Scientist: The target is a DUF3081 domain-containing protein from Vibrio.

Target sequence: MAKALKIEFGRYLNMDQVVTFELSHDSIKITSTVESFAHVYIGIDGKTEYADCFVSVQDFHRIKRELCDYMGIDEPTLLID

Starting minibinder: SQYRKNVIARMIRLRRRMGISSIKEKDLKRYLNKLSEKDLKKVVRKTANSDITKEGFKKVYEEIKAAAAAQ

Modelled complex:
């Protein structure tokens, strides 16, 4: 059963179509069957030159939680290098 | 800069999704191009909430215009 993940206003990802995802302290990289690549970055401090999608810290943690819950894994502790 | 290009593209995308026809895309792009990187970071921060409203976006747009005029 398809479940949508809200990334930003008006932009949703079908979680059934996620192939891989990579979590870090300030970014989420998602590879889907429809698109090669989607980057989700925390944009609060304007940190990165290659962010496709800037989200609030609150939305970043929500996206991480919802993605992990859907995939049946515990949220990892993500440390700042 | 790539960051500036990314912010502009994001703001245009948000405007389109929100359906705010009173804000012209070329004006938004023109004003954003005049902002310092510090001001661009503020714009990103103020528009990053996924629950942003049309009124919230319009408020930020007026701030963008004012910041561009101050350059």
């Amino acid at each position: 059963m398809a479940k949508a993940l809200k990334i930003e206003f008006g932009r949703y990802l079908n979680m059934d179509q996620v192939v891989t995802f990579e979590l870090s302290h300030d970014s989420i990289k998602i590879t889907s069957t429809v698109e090669s690549f989607a980057h989700v970055y925390i944009g609060i401090d304007g940190k990165t030159e290659y962010a496709d999608c800037f989200v609030s810290v609150q939305d970043f943690h929500r996206i991480k939680r919802e993605l992990c819950d859907y995939m049946g894994i515990d949220e990892p502790t993500l440390l700042i290098d | 800069s790539q960051y500036r290009k990314n912010v502009i593209a994001r703001m245009i995308r948000l405007r389109r999704r929100m359906g705010i026809s009173s804000i012209k895309e070329k004006d938004l792009k023109r004003y954003l191009n005049k902002l310092s990187e510090k001001d661009l970071k503020k714009v990103v921060r103020k528009t990053a909430n996924s629950d942003i409203t049309k009124e919230g976006f319009k408020k930020v747009y007026e701030e963008i215009k004012a910041a561009a005029a101050a350059q």

Colleague: All structures here are computer models, and the effects on binding are predicted from them rather than measured.

Scientist: The first design changes the binder's K to D at position 41, A to Q at 48 and S to D at 50. What happens?

Colleague: K41 grazes target G46, A48 rests on target V55 and S56, and S50 hydrogen-bonds to target K6 and D59. The edits are predicted to impair binding, so the starting design remains the reference. No reliable pose emerges, but an aspartate at 50 might repel target D59.

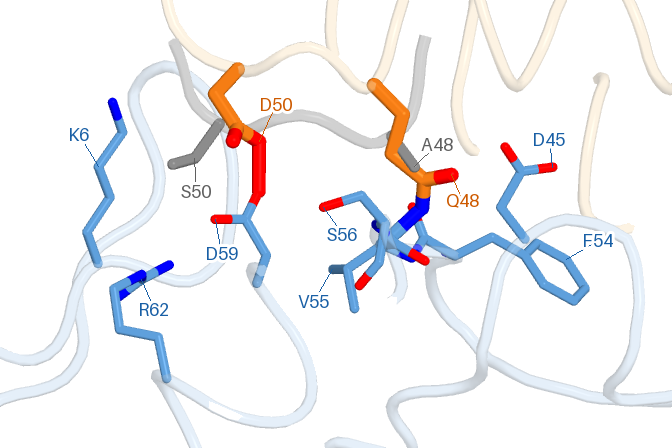
S to D at 50 and A to Q at 48 near target K6, V55, S56 and D59, with old side chains gray, new ones orange and target residues blue. Dashes in these pictures mark polar contacts in a single prediction; only those that persist from model to model count as bonds in the text.

Scientist: What about R to F at position 10, L to I at 14 and V to L at 44?

Colleague: Binder R10 and V44 both lie against target F54, while L14 only brushes target F9. The modelled interaction gets stronger, making this the reference. F10 and I14 meet target E8, and binder N6, V7, F10, L44 and A48 all touch target F54. Better burial of that aromatic ring is a plausible reason.

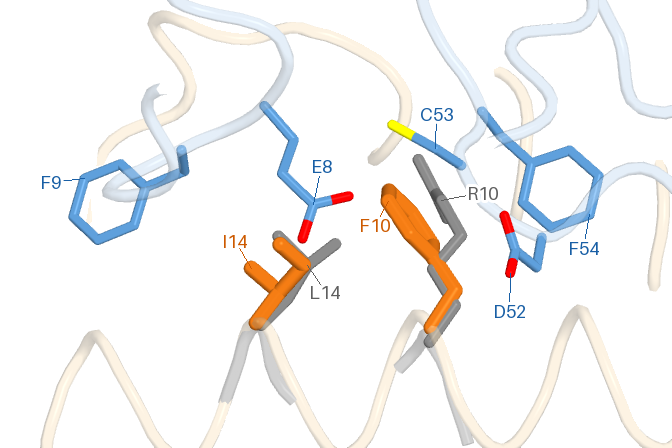
R to F at 10 and L to I at 14, beside target E8, F9 and F54.

Scientist: And V to L at position 7 with A to H at 48?

Colleague: Both old residues touch target F54, and A48 also makes a backbone hydrogen bond to target S56. The calculation strongly disfavors the pair. It gives no dependable pose, so crowding around the ring is only a guess.

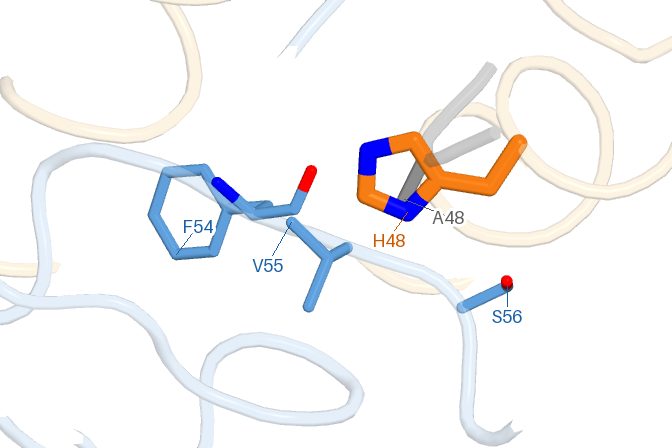
A to H at 48, overlaid on the earlier pose with target F54, V55 and S56.

Scientist: How does Q to Y at position 2 fare with R to F at 17?

Colleague: Q2 hardly reaches target E49. R17 lies along target E8 through R11, forming a salt bridge to E8 and a hydrogen bond to the F9 backbone. This design is predicted to be highly deleterious. Its placement is uncertain, but a phenylalanine side chain can make neither polar link, which may explain the loss.

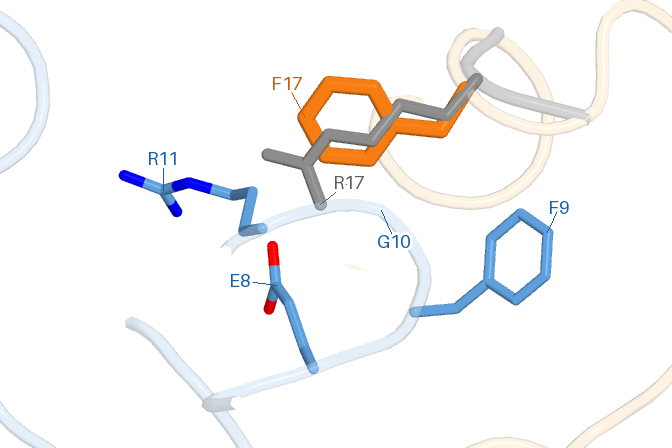
R to F at 17, with target E8, F9, G10 and R11.

Scientist: Next is A to I at position 48 and G to E at 56.

Colleague: A48 sits against target F54 and V55, while binder G56, in helix 4, has no lasting target contact. The edits are predicted to improve binding, and both enter the reference. I48 touches target D45, F54, V55 and S56, and binder Y3 and R45 gain hydrogen bonds to the target backbone. Isoleucine probably fills the site better, though E56, still out of contact, could contribute indirectly.

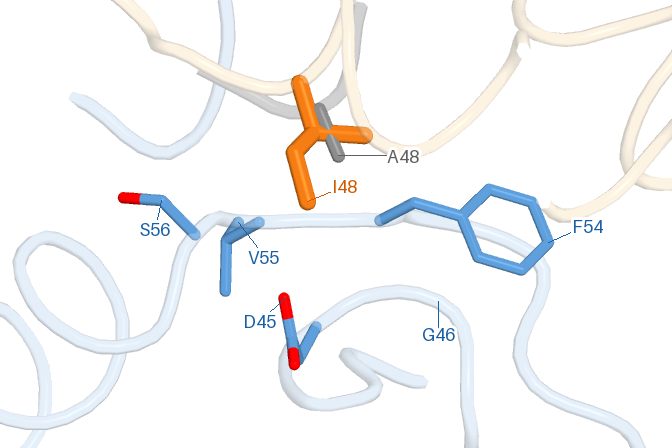
A to I at 48, among target D45, F54, V55 and S56.

Scientist: What of R to Y at position 45, I to L at 48 and S to R at 50?

Colleague: R45 forms a salt bridge with target D45, I48 covers the patch just described, and S50 bonds to target K6 and D59. The modelled interaction gets much weaker, with no trustworthy pose. Losing the bridge and putting a long cation beside target K6 could both hurt.

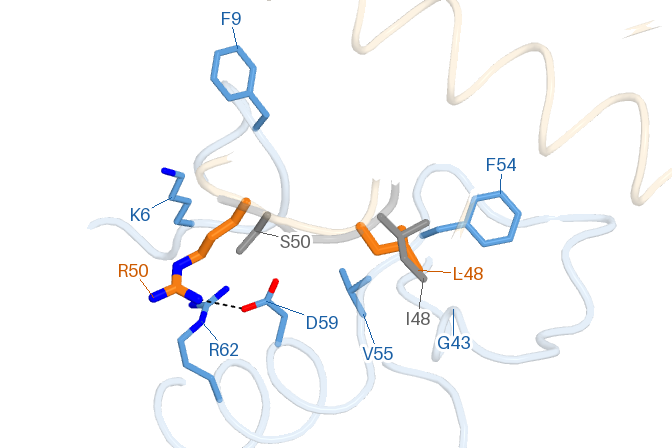
S to R at 50 and I to L at 48, near target K6, F54, V55 and D59.

Scientist: Suppose we take R to V at position 13 and S to N at 50.

Colleague: R13 pairs with target E8 and bonds to the backbone of target D52, while S50 nestles against target K6 and E8. These edits are predicted to impair binding severely. The new contacts are unresolved, but valine cannot replace arginine's polar links, and asparagine may not fit where serine does.

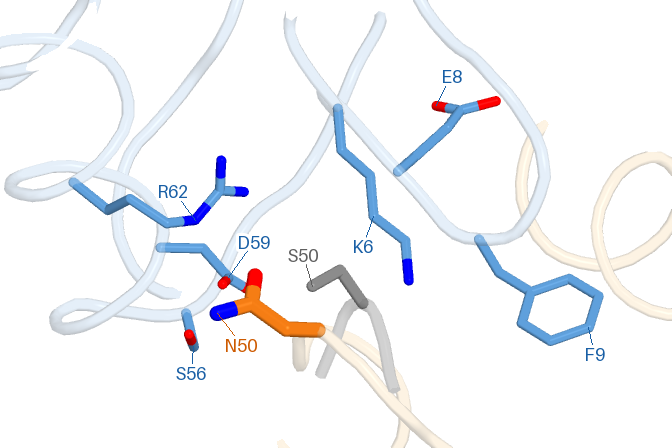
S to N at 50, superimposed on the earlier pose with target K6, E8 and D59.

Scientist: Within helix 1, what about I to M at position 14, R to I at 17 and M to I at 18?

Colleague: Each old residue touches target F9, and I14 and R17 also reach target E8. The combination is heavily disfavored by the calculation and has no convincing pose. Removing the R17 salt bridge is one possible cause, and reshaping the surface against target F9 is another.

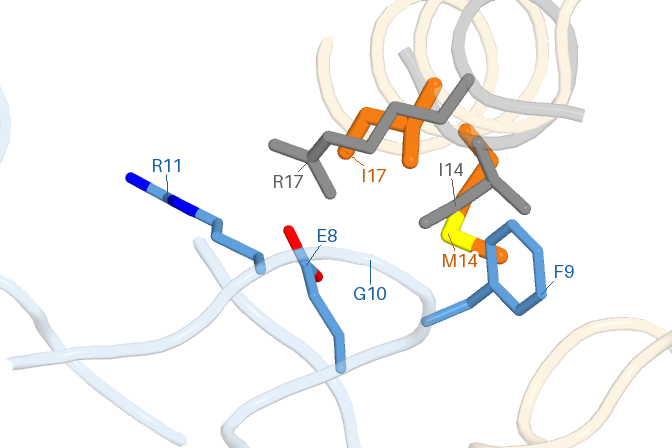
R to I at 17 and I to M at 14, alongside target E8 through R11.

Scientist: And E to K at position 37, N to D at 49 and K to E at 58?

Colleague: Binder E37 and K58 make no persistent target contact, and N49 skims target D59. The set is predicted to be beneficial and becomes the reference. K37 forms a salt bridge with target E49, which binder Y3 now touches too. That pairing may outweigh the potential repulsion between binder D49 and target D59. E58 stays out of contact.

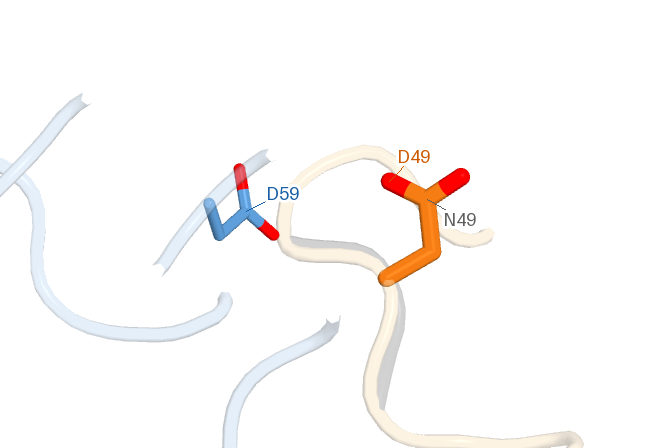
N to D at 49, beside target D59.

Scientist: How about R to E at position 13, I to M at 48 and I to Y at 52?

Colleague: R13 makes a salt bridge to target E8, I48 lies against target F54 and its neighbors, and I52 meets target F9. The edits are predicted to be strongly deleterious, and the binder finds no settled position. Glutamate at 13 would plausibly repel target E8, and the other replacements may fit poorly.

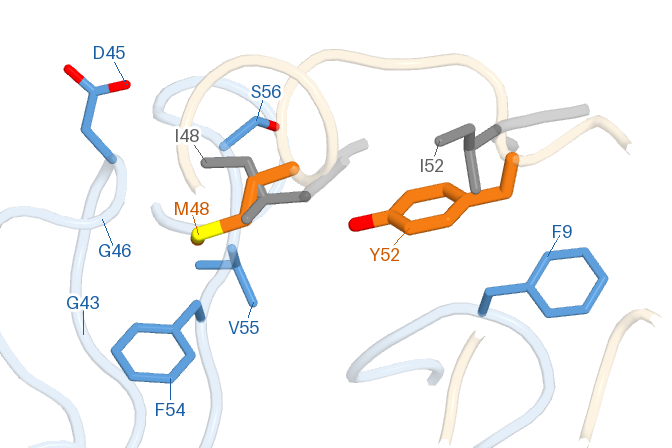
I to M at 48 and I to Y at 52, placed on the earlier pose with target F9, F54 and V55.

Scientist: What comes of Q to P at position 2 and R to A at 15?

Colleague: Neither old residue steadily engages the target. The calculation favors this design, so it is the new reference. P2 rests on target Y50, A15 makes no regular contact, and binder Y3 leaves target F54. Proline often suits both a helix start and an aromatic neighbor, which may help here, though its effect isn't isolated.

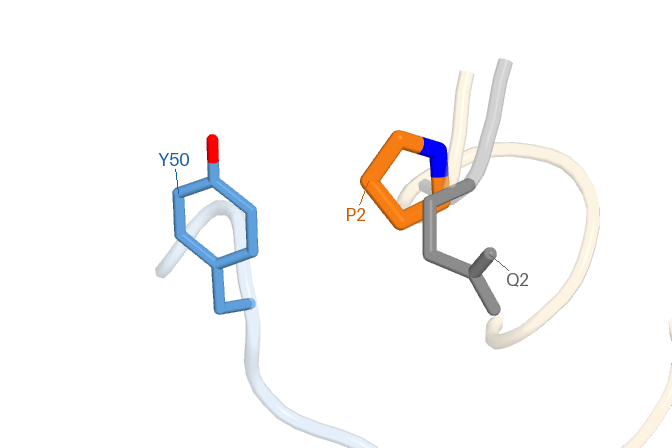
Q to P at 2, next to target Y50.

Scientist: Consider F to Y at position 10, L to I at 44 and D to L at 49.

Colleague: F10 and L44 both contact target F54, while D49 sits near the like-charged target D59. The modelled interaction weakens sharply. Without a credible pose the cause is unclear, but the packing around F54 may not accommodate an added hydroxyl or a shifted branch.

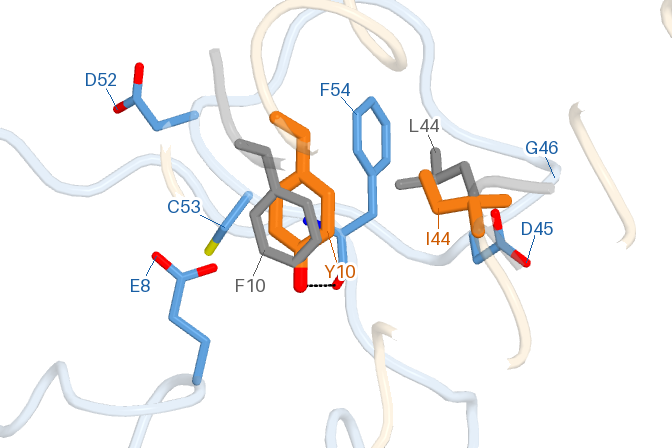
F to Y at 10 and L to I at 44, near target E8, D45 and F54.

Scientist: What does I to L at position 14 do with L to A at 44?

Colleague: I14 touches target E8 and F9, and L44 leans on target F54. The pair is predicted to impair binding greatly. L14 keeps only F9, and A44 touches target I44 instead of F54. Binder P2 and Y3 lose contacts as well. Alanine is probably too short to cover the ring, though either edit could be responsible.

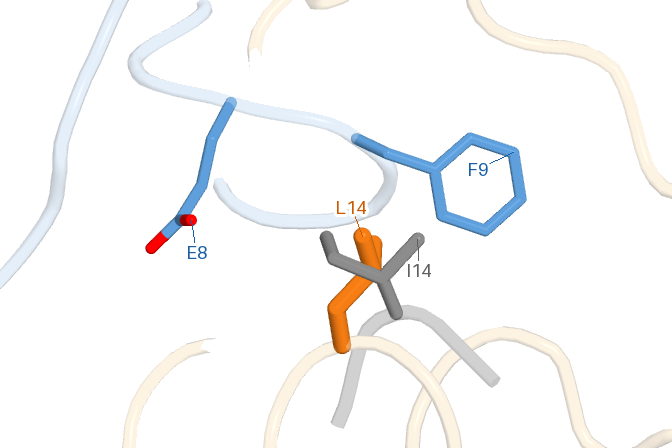
I to L at 14, with target E8 and F9.

Scientist: And F to R at position 10, again with I to L at 14?

Colleague: F10 spans target E8 and F54, and I14 spans target E8 and F9. This return to two starting residues is strongly disfavored by the calculation. R10 still touches F54 and forms a salt bridge with E8, but binder R13 loses its own bridge there, and L14 again misses E8. The two arginines may compete, giving up hydrophobic packing for no extra salt bridge.

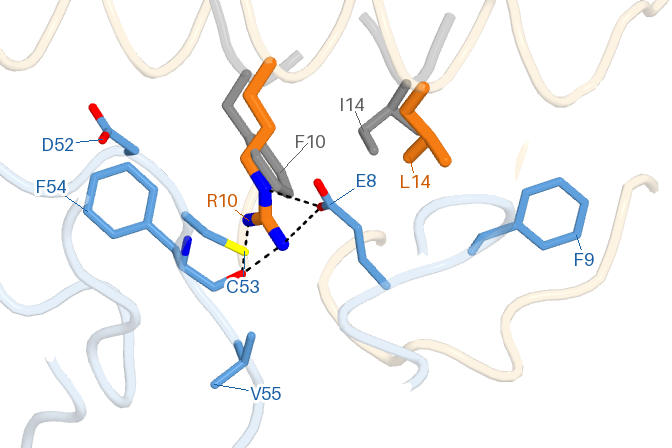
F to R at 10 and I to L at 14, beside target E8, F9 and F54.

Scientist: Take R to N at position 17, I to S at 48 and D to N at 49.

Colleague: R17 runs along target E8 through R11, I48 covers target F54 and nearby residues, and D49 neighbors target D59. The modelled interaction becomes far weaker. N17 retains only its contacts with target F9, and N49 scarcely meets the target. S48 hydrogen-bonds to target D45 and S56 but leaves F54. Those bonds apparently cannot repay the lost packing and salt bridge.

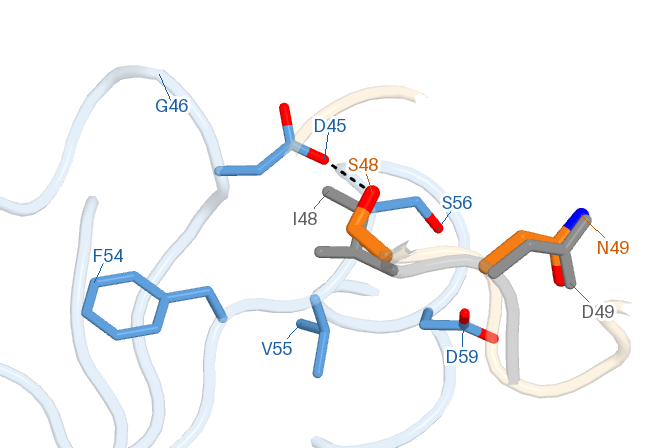
I to S at 48 and D to N at 49, among target D45, F54, S56 and D59.

Scientist: What happens with P to Q at position 2, R to N at 17 and K to E at 37?

Colleague: P2 sits on target Y50, while R17 and K37 pair with target E8 and E49, respectively. The design is predicted to be deleterious. Q2 still touches Y50, but N17 reaches only target F9, and E37 disengages. The two missing salt bridges are the likeliest explanation.

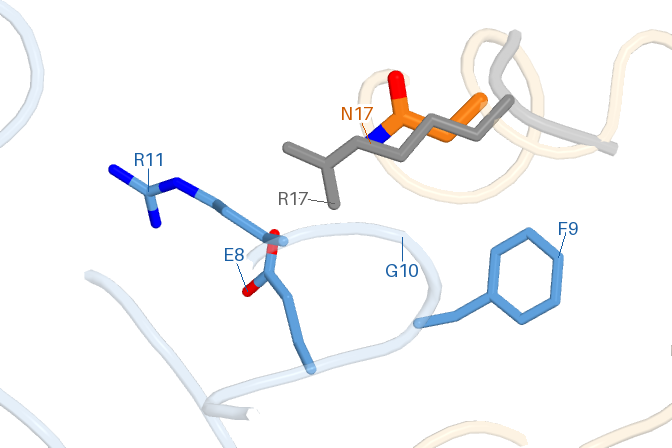
R to N at 17, alongside target E8 through R11.

Scientist: And R to V at position 17 with D to K at 51?

Colleague: Both old residues form salt bridges, R17 with target E8 and D51 with target K6. The calculation disfavors this design by a wide margin. V17 touches only target F9, and K51 has no steady partner. Again two charge pairs disappear, and lysine may also be repelled by K6.

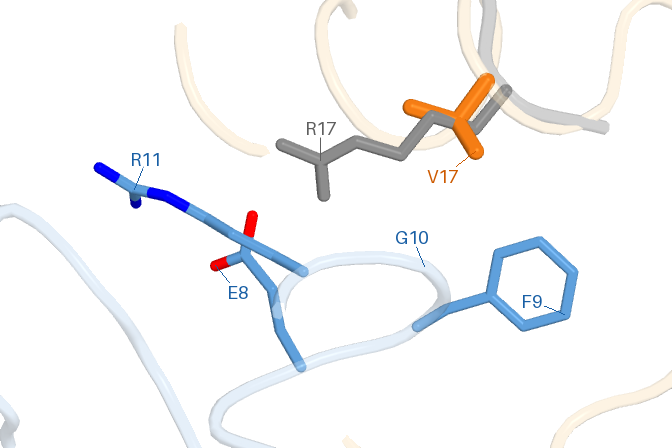
R to V at 17, near target E8, F9, G10 and R11.

Scientist: How do Y to H at position 3, K to H at 41 and D to Y at 51 fare?

Colleague: Y3 bonds to the backbone of target G46 and rests on target E49, K41 just brushes G46, and D51 pairs with target K6. The edits are predicted to impair binding severely. The pose is too uncertain to interpret, though tyrosine at 51 lacks the charge for that pairing, and histidine at 3 may fall short of G46.

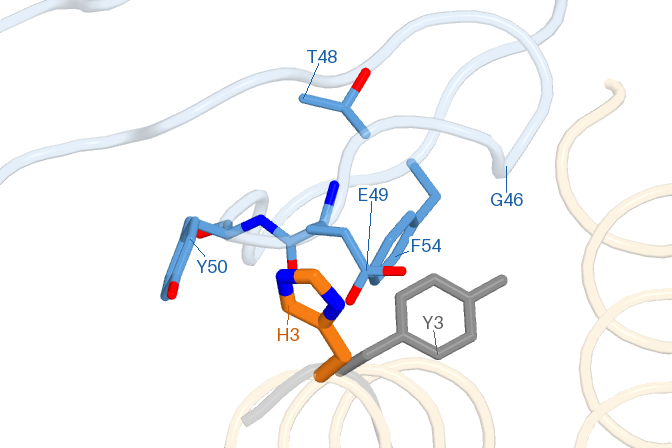
Y to H at 3, overlaid on the earlier pose with target G46, E49 and F54.

Scientist: What about L to W at position 44 and R to Y at 45?

Colleague: L44 lies on target F54, and R45 holds target D45 through a salt bridge and a hydrogen bond to its backbone. The pair is predicted to be highly deleterious. W44 keeps F54 and bonds to D45, which Y45 only grazes. Binder P2 leaves target Y50, and Y3 trades target G46 and E49 for D45 and F54. The bulky tryptophan may displace the start of helix 1, adding to the cost of the lost bridge.

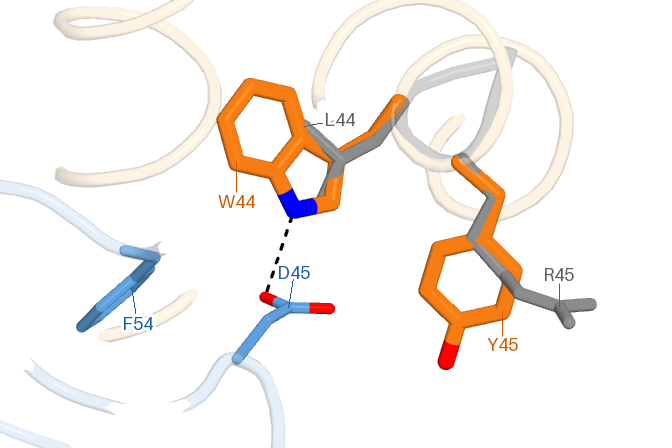
L to W at 44 and R to Y at 45 near target D45 and F54, with the old binder superimposed on the new pose.

Scientist: Which design comes out best overall?

Colleague: The reference that last gains P2 and A15. It also carries F10, I14, K37, L44, I48, D49, E56 and E58 from earlier edits. It is predicted to bind far better than the starting design, and its interface is modelled with confidence.

Final minibinder: SPYRKNVIAFMIRIARRMGISSIKEKDLKRYLNKLSKKDLKKVLRKTIDSDITKEEFEKVYEEIKAAAAAQ

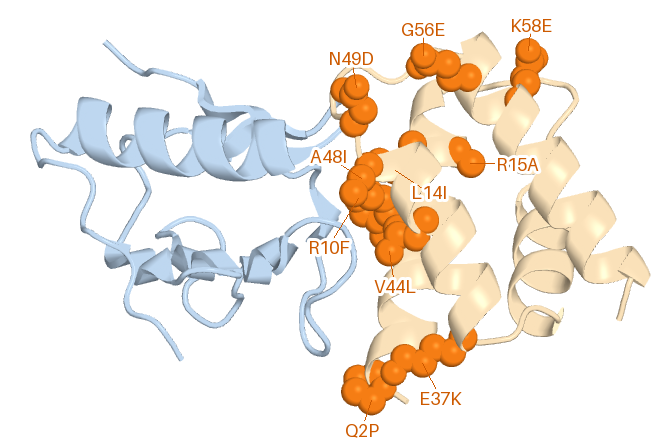
The whole final complex, with the target pale blue, the binder pale orange and side chains that differ from the start as orange spheres.

Scientist: So what does this target want from a binder?

Colleague: The predictions favor close hydrophobic packing on two target rings: binder V7, F10, L44 and I48 around F54, and binder I14, M18 and I52 against F9. Around these they favor complementary charges, with binder R13 and R17 meeting target E8, K37 meeting target E49, R45 meeting target D45 and D51 meeting target K6. A small serine at binder position 50 bonds to target K6 and D59, while binder P2 and Y3 engage the target loop from G46 to Y50.

The calculation disfavors designs that remove those salt bridges, enlarge S50, put alanine or tryptophan at 44, or replace I48, even with leucine or methionine. Because every design combines edits, these preferences for individual positions remain inferences.